# Mutating a nanobody against CheD

The target is the probable bacterial chemoreceptor glutamine deamidase CheD.

Target sequence: MSRPPLTVFLKPGELYFSAQPAVVSTLLGSCVAVTMFSRRKRIGAICHALLPSCRGEERCGERDELGGKYVECCVPMMLQELETRGVTRREIEAKVFGGADMFSVSVGGRAGVGTQNADIALKLLQEAGIRVVSQDLGGTSGRKLFFHTHTGEVFLKTLSKT

Starting nanobody, numbered sequentially along the chain: QLQLVESGGGLVQPGGSLRLSCEASGFTSDFSEWAWYRQAPGKQRELVAFINYGGATLYADSVKGRFTISRDNAKNTVYLQMNSLRPEDTAIYYCAKAEFTADGYVEEYWGKGTPVTVSS

Predicted complex (target, then binder):
Amino acid sequence: MSRPPLTVFLKPGELYFSAQPAVVSTLLGSCVAVTMFSRRKRIGAICHALLPSCRGEERCGERDELGGKYVECCVPMMLQELETRGVTRREIEAKVFGGADMFSVSVGGRAGVGTQNADIALKLLQEAGIRVVSQDLGGTSGRKLFFHTHTGEVFLKTLSKT
Amino acid sequence: QLQLVESGGGLVQPGGSLRLSCEASGFTSDFSEWAWYRQAPGKQRELVAFINYGGATLYADSVKGRFTISRDNAKNTVYLQMNSLRPEDTAIYYCAKAEFTADGYVEEYWGKGTPVTVSS
Repeated sequence: MSRPPLTVFLKPGELYFSAQPAVVSTLLGSCVAVTMFSRRKRIGAICHALLPSCRGEERCGERDELGGKYVECCVPMMLQELETRGVTRREIEAKVFGGADMFSVSVGGRAGVGTQNADIALKLLQEAGIRVVSQDLGGTSGRKLFFHTHTGEVFLKTLSKT
Repeated sequence: QLQLVESGGGLVQPGGSLRLSCEASGFTSDFSEWAWYRQAPGKQRELVAFINYGGATLYADSVKGRFTISRDNAKNTVYLQMNSLRPEDTAIYYCAKAEFTADGYVEEYWGKGTPVTVSS
């Protein structure tokens, strides 16, 4: 009898690394999720970041205490974890999701927090030389995602009114 | 069934301060985002301040440095601290909340508004 796969709900501000097959689910509004996957090692990682940058927080730059909250911290932490496990940057397949503006009334031309989260995630991945193989960012709809840590697949349900 | 009730509005002199509160009644989740909007007579409703479920904030340029949005998840309440008020801040202020439903859809909820008048 096969066991059902381990199912994990990723809370906002958390990171998840898997040595075992799991399906990680999360809900995204203005936050972003970044997945990283090594097909060779069959190792996946995911974050659910809330804020673009830790500037102005009490201990900006202290990755361990702030790692899951900030996009600028999540990307380096995920890379370090995967590299410690023998993954090279060239083999990483990254995907980025979320960054919605969830209110229907216009923001007056300023980039919303969702857009800021998405932009910094893409910038940091580009600067790190990590290939982004898929993205679904922005808009006005929430997203529910399911990340399969052993295959790198992400299934996405776009959540919208009506 | 979710209802938003604003309070704390009123008449204040230029340079004064007010603190608006908005409490959600009914079922709510930690996975929600809040905003304050305002609408002055003859103008369109505009964003004043925004806060996401992780505490990130966004402000309209016209209020940056004077207004502070904050949230208290235990009380299901969002606040707007308004300092150094100007006649141009006169408007009806609306609380708004966006929340995922149990079915995964995004729902917007709006309060009825609280009037703020800044006049000498």

All structures and binding outcomes here are computed predictions rather than measurements.

## Trial 1: F50M and N52R

Predicted binding for the F50M, N52R variant is weaker than for its parent, the starting nanobody. The binder's Phe50 lies against target Phe103 and Val113, while its CDR2 neighbor Asn52 hydrogen-bonds to target Ser30 and the Leu50 backbone. The variant cannot be placed reliably, so disruption of either interaction is only an inference.

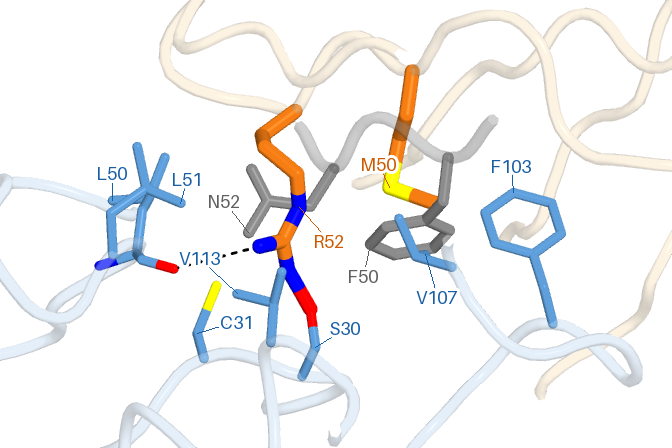
N52R and F50M near Ser30, Leu50 and Phe103, with old side chains gray, new ones orange and target residues blue. Throughout, dashed lines are the polar contacts of just the one model drawn; some don't hold up in repeat predictions, and the text doesn't count them.

## Trial 2: E33Y, Y53M and A56L

Relative to the parent, E33Y, Y53M and A56L lower predicted affinity. Binder Glu33 in CDR1 hydrogen-bonds to target Ser30, binder Tyr53 bonds to target His48, and binder Ala56 touches target Leu51 and Val113. The variant has no dependable pose, and the mutations cannot be judged separately.

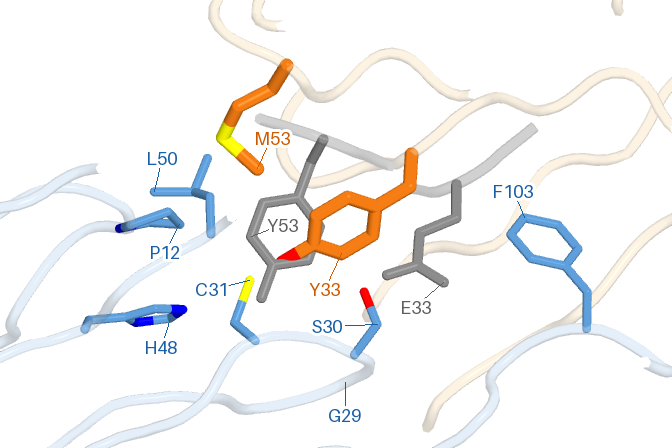
E33Y and Y53M beside target Pro12, Ser30 and His48.

## Trial 3: E33R, F50Y and Y59W

Taken together, E33R, F50Y and Y59W are predicted to disfavor binding strongly. Arginine reverses the charge facing target Ser30, tyrosine adds a hydroxyl near target Phe103, and tryptophan enlarges a residue whose backbone bonds to target Arg110. Losing the glutamate's hydrogen-bond acceptors is a plausible cause, but the new contacts are uncertain.

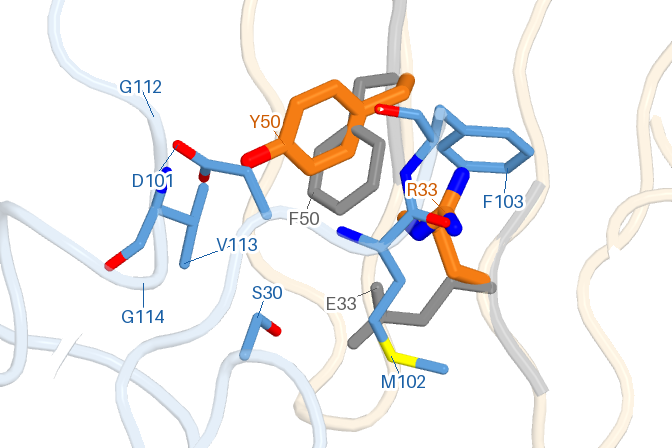
E33R and F50Y, laid onto the parent's pose, near target Ser30, Phe103 and Val113.

## Trial 4: A98L

A98L improves predicted affinity and is carried forward. Both side chains at this CDR3 position touch target Met102 and Phe103, but leucine probably buries more of that hydrophobic surface. Nearby, binder Val106 gains backbone hydrogen bonds with target Ser160 and Thr162, and binder Glu108 gains a salt bridge to target Lys161.

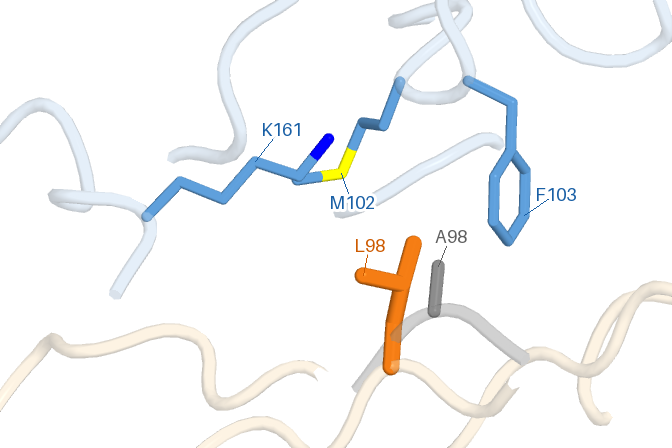
A98L with target Met102, Phe103 and Lys161.

## Trial 5: Y53L, L58D and E108L

Modelled binding with Y53L, L58D and E108L is stronger, and this variant becomes the parent. Binder Leu53 keeps the tyrosine's contact with target Pro12. Binder Asp58 gives up packing against target Val107 and Arg110, though its negative charge may suit the arginine. Binder Leu108 loses the salt bridge and only grazes target Phe103, whose backbone gains a hydrogen bond from binder Tyr37. No single mutation can take the credit.

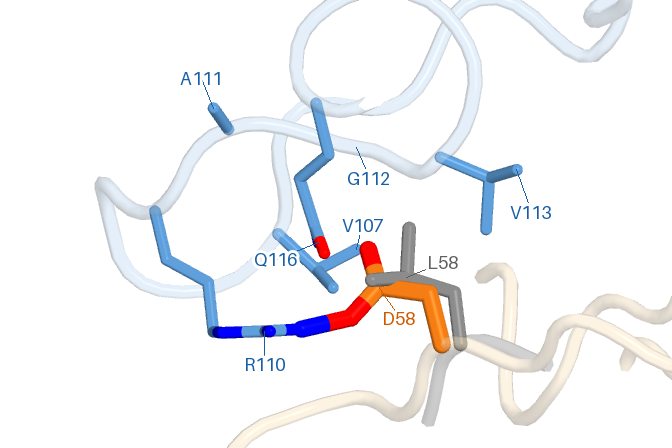
L58D beside target Val107, Arg110 and Val113.

## Trial 6: A56V and D58I

Against the parent, A56V with D58I sharply lowers predicted affinity. Binder Val56 reaches target Leu51 as well as Val113, and binder Ile58 also settles on that valine, while binder Phe50 loses contact with target Ser30. Two branched side chains may crowd CDR2, or removing the charge near target Arg110 may contribute.

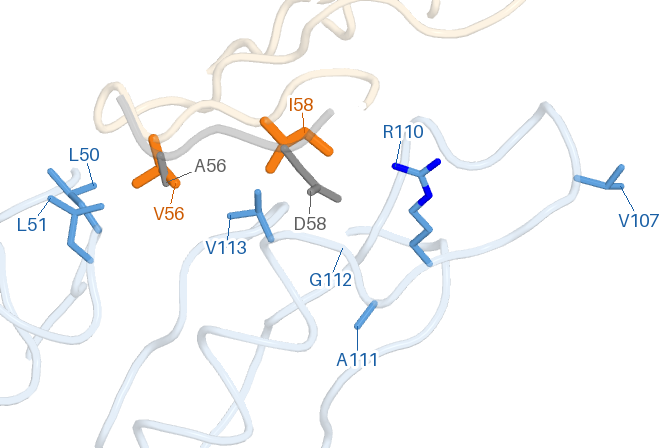
A56V and D58I around target Leu51, Arg110 and Val113.

## Trial 7: N52V

On its own, N52V is predicted to disfavor binding strongly. Valine cannot reproduce the asparagine's hydrogen bonds to target Ser30 and the Leu50 backbone. The binder's Glu33 and Tyr37 also lose their bonds to the target backbone, suggesting that the amide helps seat the wider interface. New packing elsewhere does not compensate.

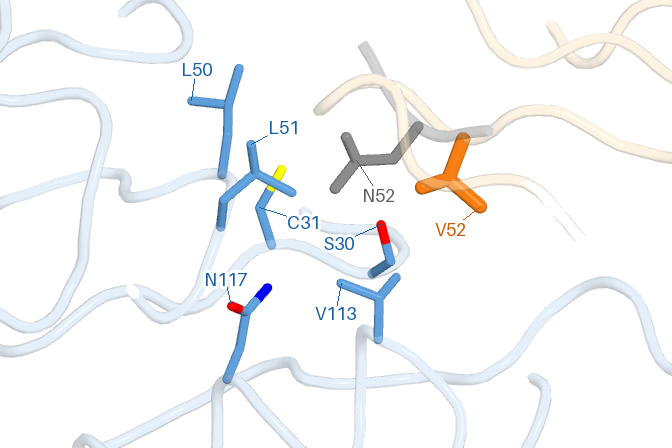
N52V facing target Ser30 and Leu50.

## Trial 8: A56L and L108E

The pair A56L and L108E weakens computed affinity. Binder Leu56 adds contacts with target Leu51 and Pro52, and the restored binder Glu108 bonds to target Ser104 and pairs with Lys161. However, binder Tyr37 loses its bond to the target Phe103 backbone. The added contacts may come at the price of a poorer overall fit.

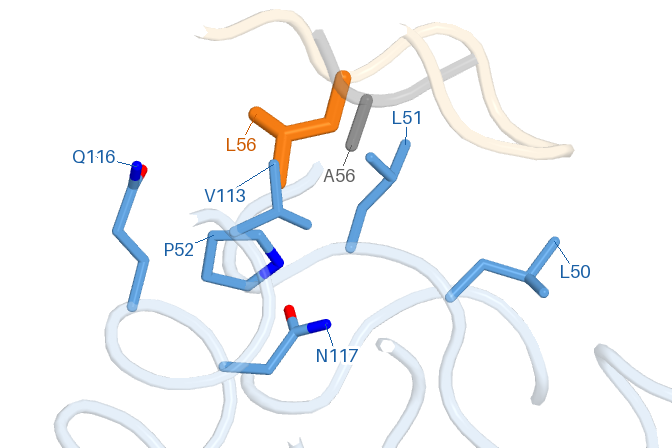
A56L among target Leu51, Pro52 and Val113.

## Trial 9: F50V and L98F

Expected binding for the F50V, L98F variant is weaker than for the parent. Binder Val50 still touches target Phe103 but no longer reaches Ser30 or Val113. Binder Phe98 adds target Lys161, while the binder's Ala96 and Val106 lose target Phe103 and Met102, respectively. A gap in CDR2, crowding in CDR3, or both could be responsible.

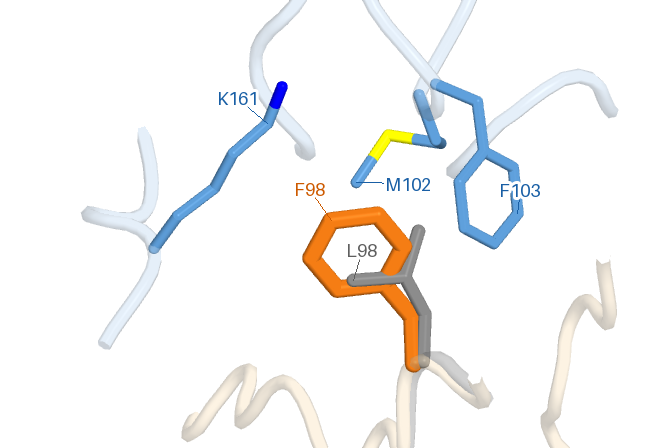
L98F with target Met102, Phe103 and Lys161.

## Trial 10: G54M

Compared with the parent, G54M greatly lowers predicted affinity. Binder Gly54 only brushes target Leu50 and Leu51, whereas methionine rests against target Leu50 and Lys69. These contacts do not explain the loss; the CDR2 turn may need a backbone shape that glycine adopts most easily.

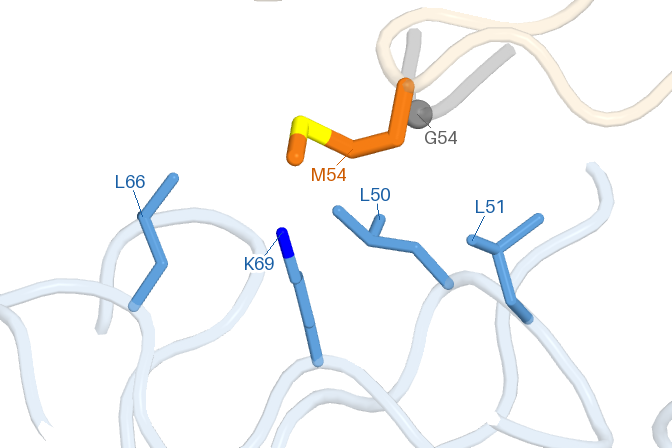
G54M near target Leu50 and Lys69.

## Trial 11: Y59Q, T101S and D103N

Together, Y59Q, T101S and D103N appear neutral for predicted binding, and the parent stays. Binder Gln59 loses a faint contact with target Arg110, binder Ser101 skims target Leu27 as threonine does, and binder Asn103 just reaches target Lys157. Such peripheral side chains probably contribute little.

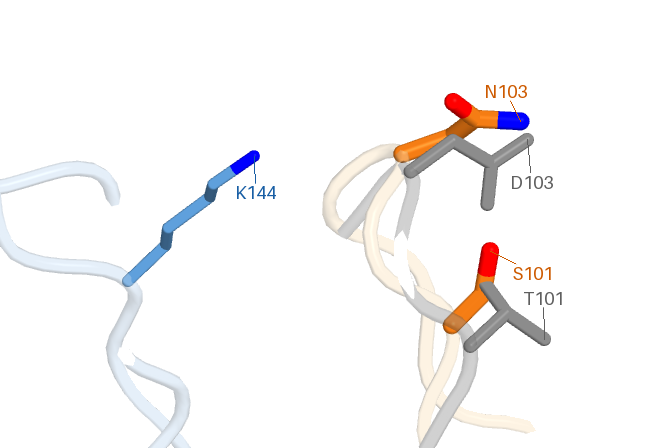
D103N and T101S with target Lys144.

## Trial 12: F50W

F50W weakens modelled affinity. Tryptophan keeps the contacts with target Ser30, Phe103 and Val113, but binder Ala96 leaves target Phe103 and binder Ala102 loses its backbone bond to target Lys144. The larger ring may shift CDR3, which suggests phenylalanine already fills this space.

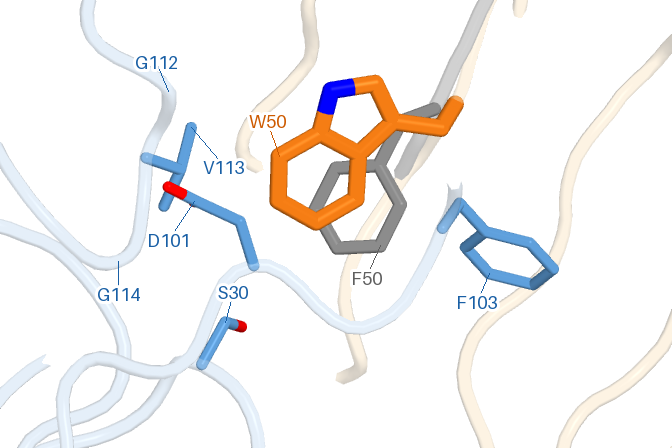
F50W against target Ser30, Phe103 and Val113.

## Trial 13: E33N

Predicted binding for E33N is far weaker than for the parent. Binder Glu33 hydrogen-bonds to both the side chain and backbone of target Ser30. Asparagine is shorter and uncharged, so it probably cannot hold the same arrangement, although no reliable pose confirms this.

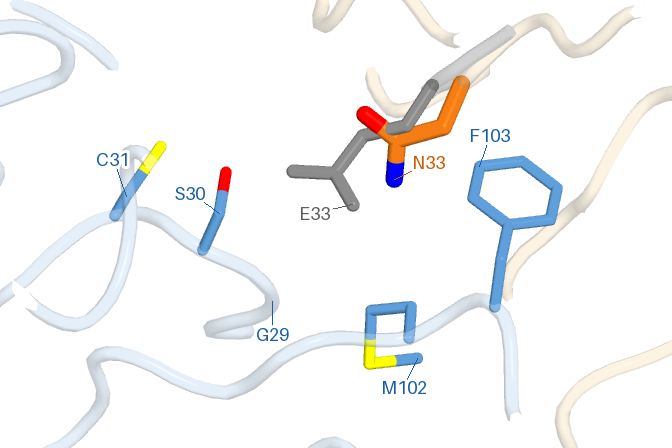
E33N beside target Gly29, Ser30 and Met102.

## Trial 14: F31S, N52W and G55F

With the parent as baseline, F31S, N52W and G55F steeply lower predicted affinity. They remove a ring lying on target Pro12 and Leu27, replace the amide bonded to target Ser30 and Leu50, and add bulk near target Leu51. Any could be harmful, and the variant's placement is unresolved.

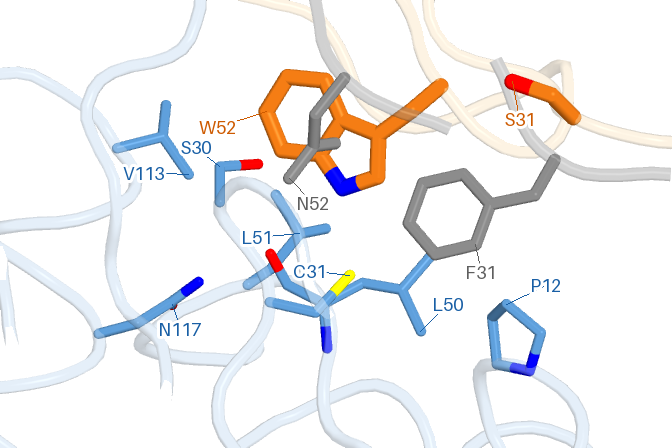
N52W and F31S near target Pro12, Ser30 and Leu50.

## Trial 15: D58N

Taken alone, D58N is predicted to be binding-neutral and is not kept. Both side chains lightly touch target Ala111, Gly112 and Val113, though asparagine loses target Arg110. The charge therefore seems dispensable, making shape or lost polarity a likelier explanation for trial 6.

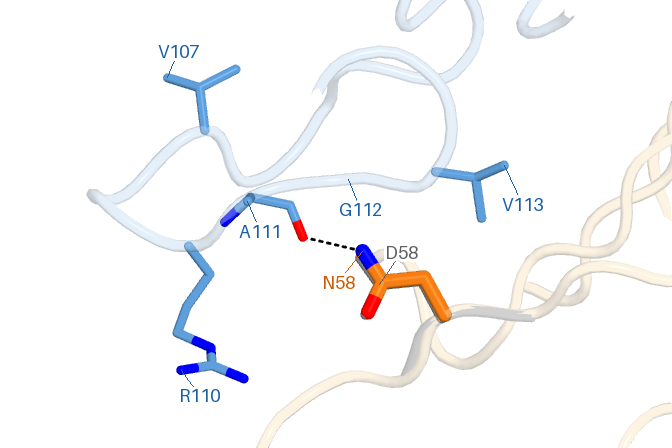
D58N along target Arg110, Ala111, Gly112 and Val113.

## Trial 16: A56F

A56F weakens predicted affinity. The ring keeps alanine's contact with target Val113 and adds target Leu51 and Gln116, but binder Phe50 comes away from target Ser30. Along with the combinations containing valine or leucine here, this suggests that a small residue lets CDR2 sit better.

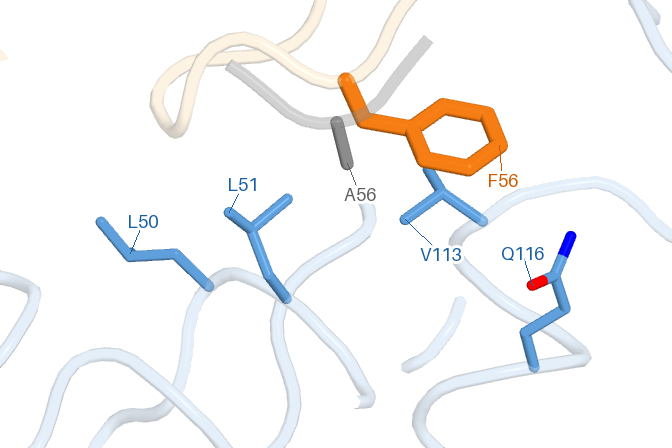
A56F near target Leu51, Val113 and Gln116.

## Trial 17: A35M

Computed binding for A35M is much weaker than for the parent. Binder Ala35 sits directly against target Phe103, so methionine probably occupies space that the ring needs. The variant's pose is too uncertain to show a clash.

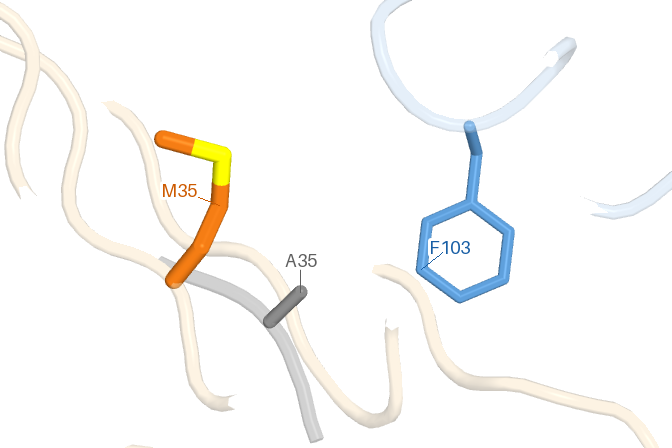
A35M facing target Phe103.

## Trial 18: A102E and E107H

Relative to the parent, A102E with E107H raises predicted affinity, and both are kept. Binder Glu102 retains the backbone bond to target Lys144 and adds packing against target Phe9, presumably through its methylene groups. Binder His107 hydrogen-bonds to target Thr162, which the glutamate hardly reaches. Either CDR3 mutation, or both, may supply the gain.

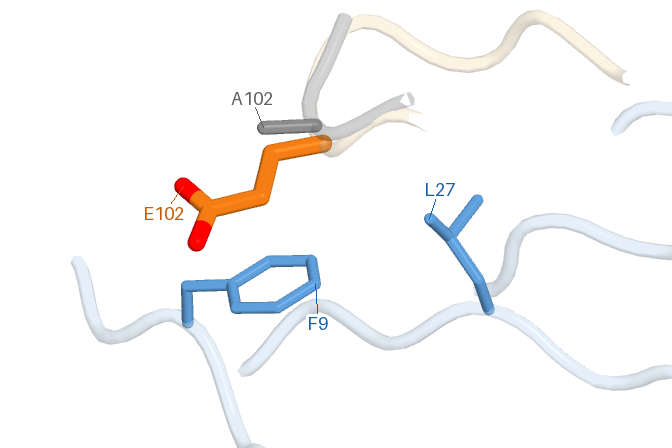
A102E with target Phe9 and Leu27.

## The final design: Y53L, L58D, A98L, A102E, E107H and E108L

The best design combines the mutations of trials 4, 5 and 18. It is predicted to bind far better than the start, with moderate confidence in the modelled interface.

Final sequence: QLQLVESGGGLVQPGGSLRLSCEASGFTSDFSEWAWYRQAPGKQRELVAFINLGGATDYADSVKGRFTISRDNAKNTVYLQMNSLRPEDTAIYYCAKLEFTEDGYVHLYWGKGTPVTVSS

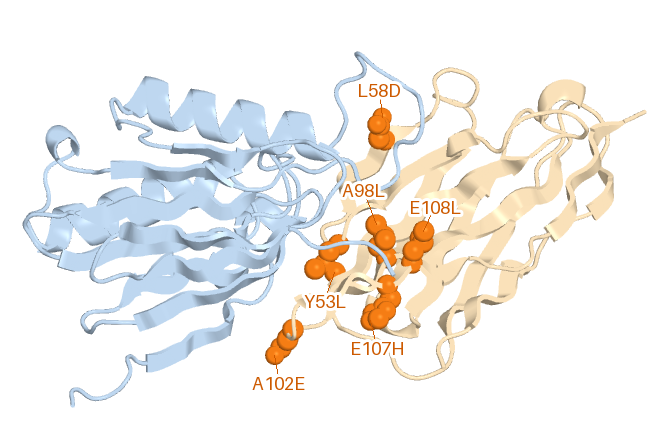
The final complex, with the target pale blue, the binder pale orange and side chains that differ from the start as orange spheres.

## What CheD wants from a binder

The predictions favor a closely fitted hydrophobic pocket around target Met102 and Phe103. The binder builds it from small Ala35 and Ala96, aromatic Tyr37, Phe50 and Phe100, and aliphatic Leu98 and Leu108. Of the kept mutations, only A98L shows its benefit in isolation.

They also favor precise hydrogen bonding to target Ser30 from the binder's Glu33 and Asn52. Nearby, the binder does best with Gly54, a small Ala56, a short polar residue at 58, and hydrophobic Phe31 and Leu53 over target Pro12. In CDR3, Glu102 and the Val106–His107 pair extend the interface to target Phe9, Lys144 and Thr162.

The predictions argue against removing the hydrogen-bonding groups at binder positions 33 and 52, and against adding bulk at 35, 50, 54 or 56. An extra contact seems worthwhile only if it leaves the existing fit undisturbed.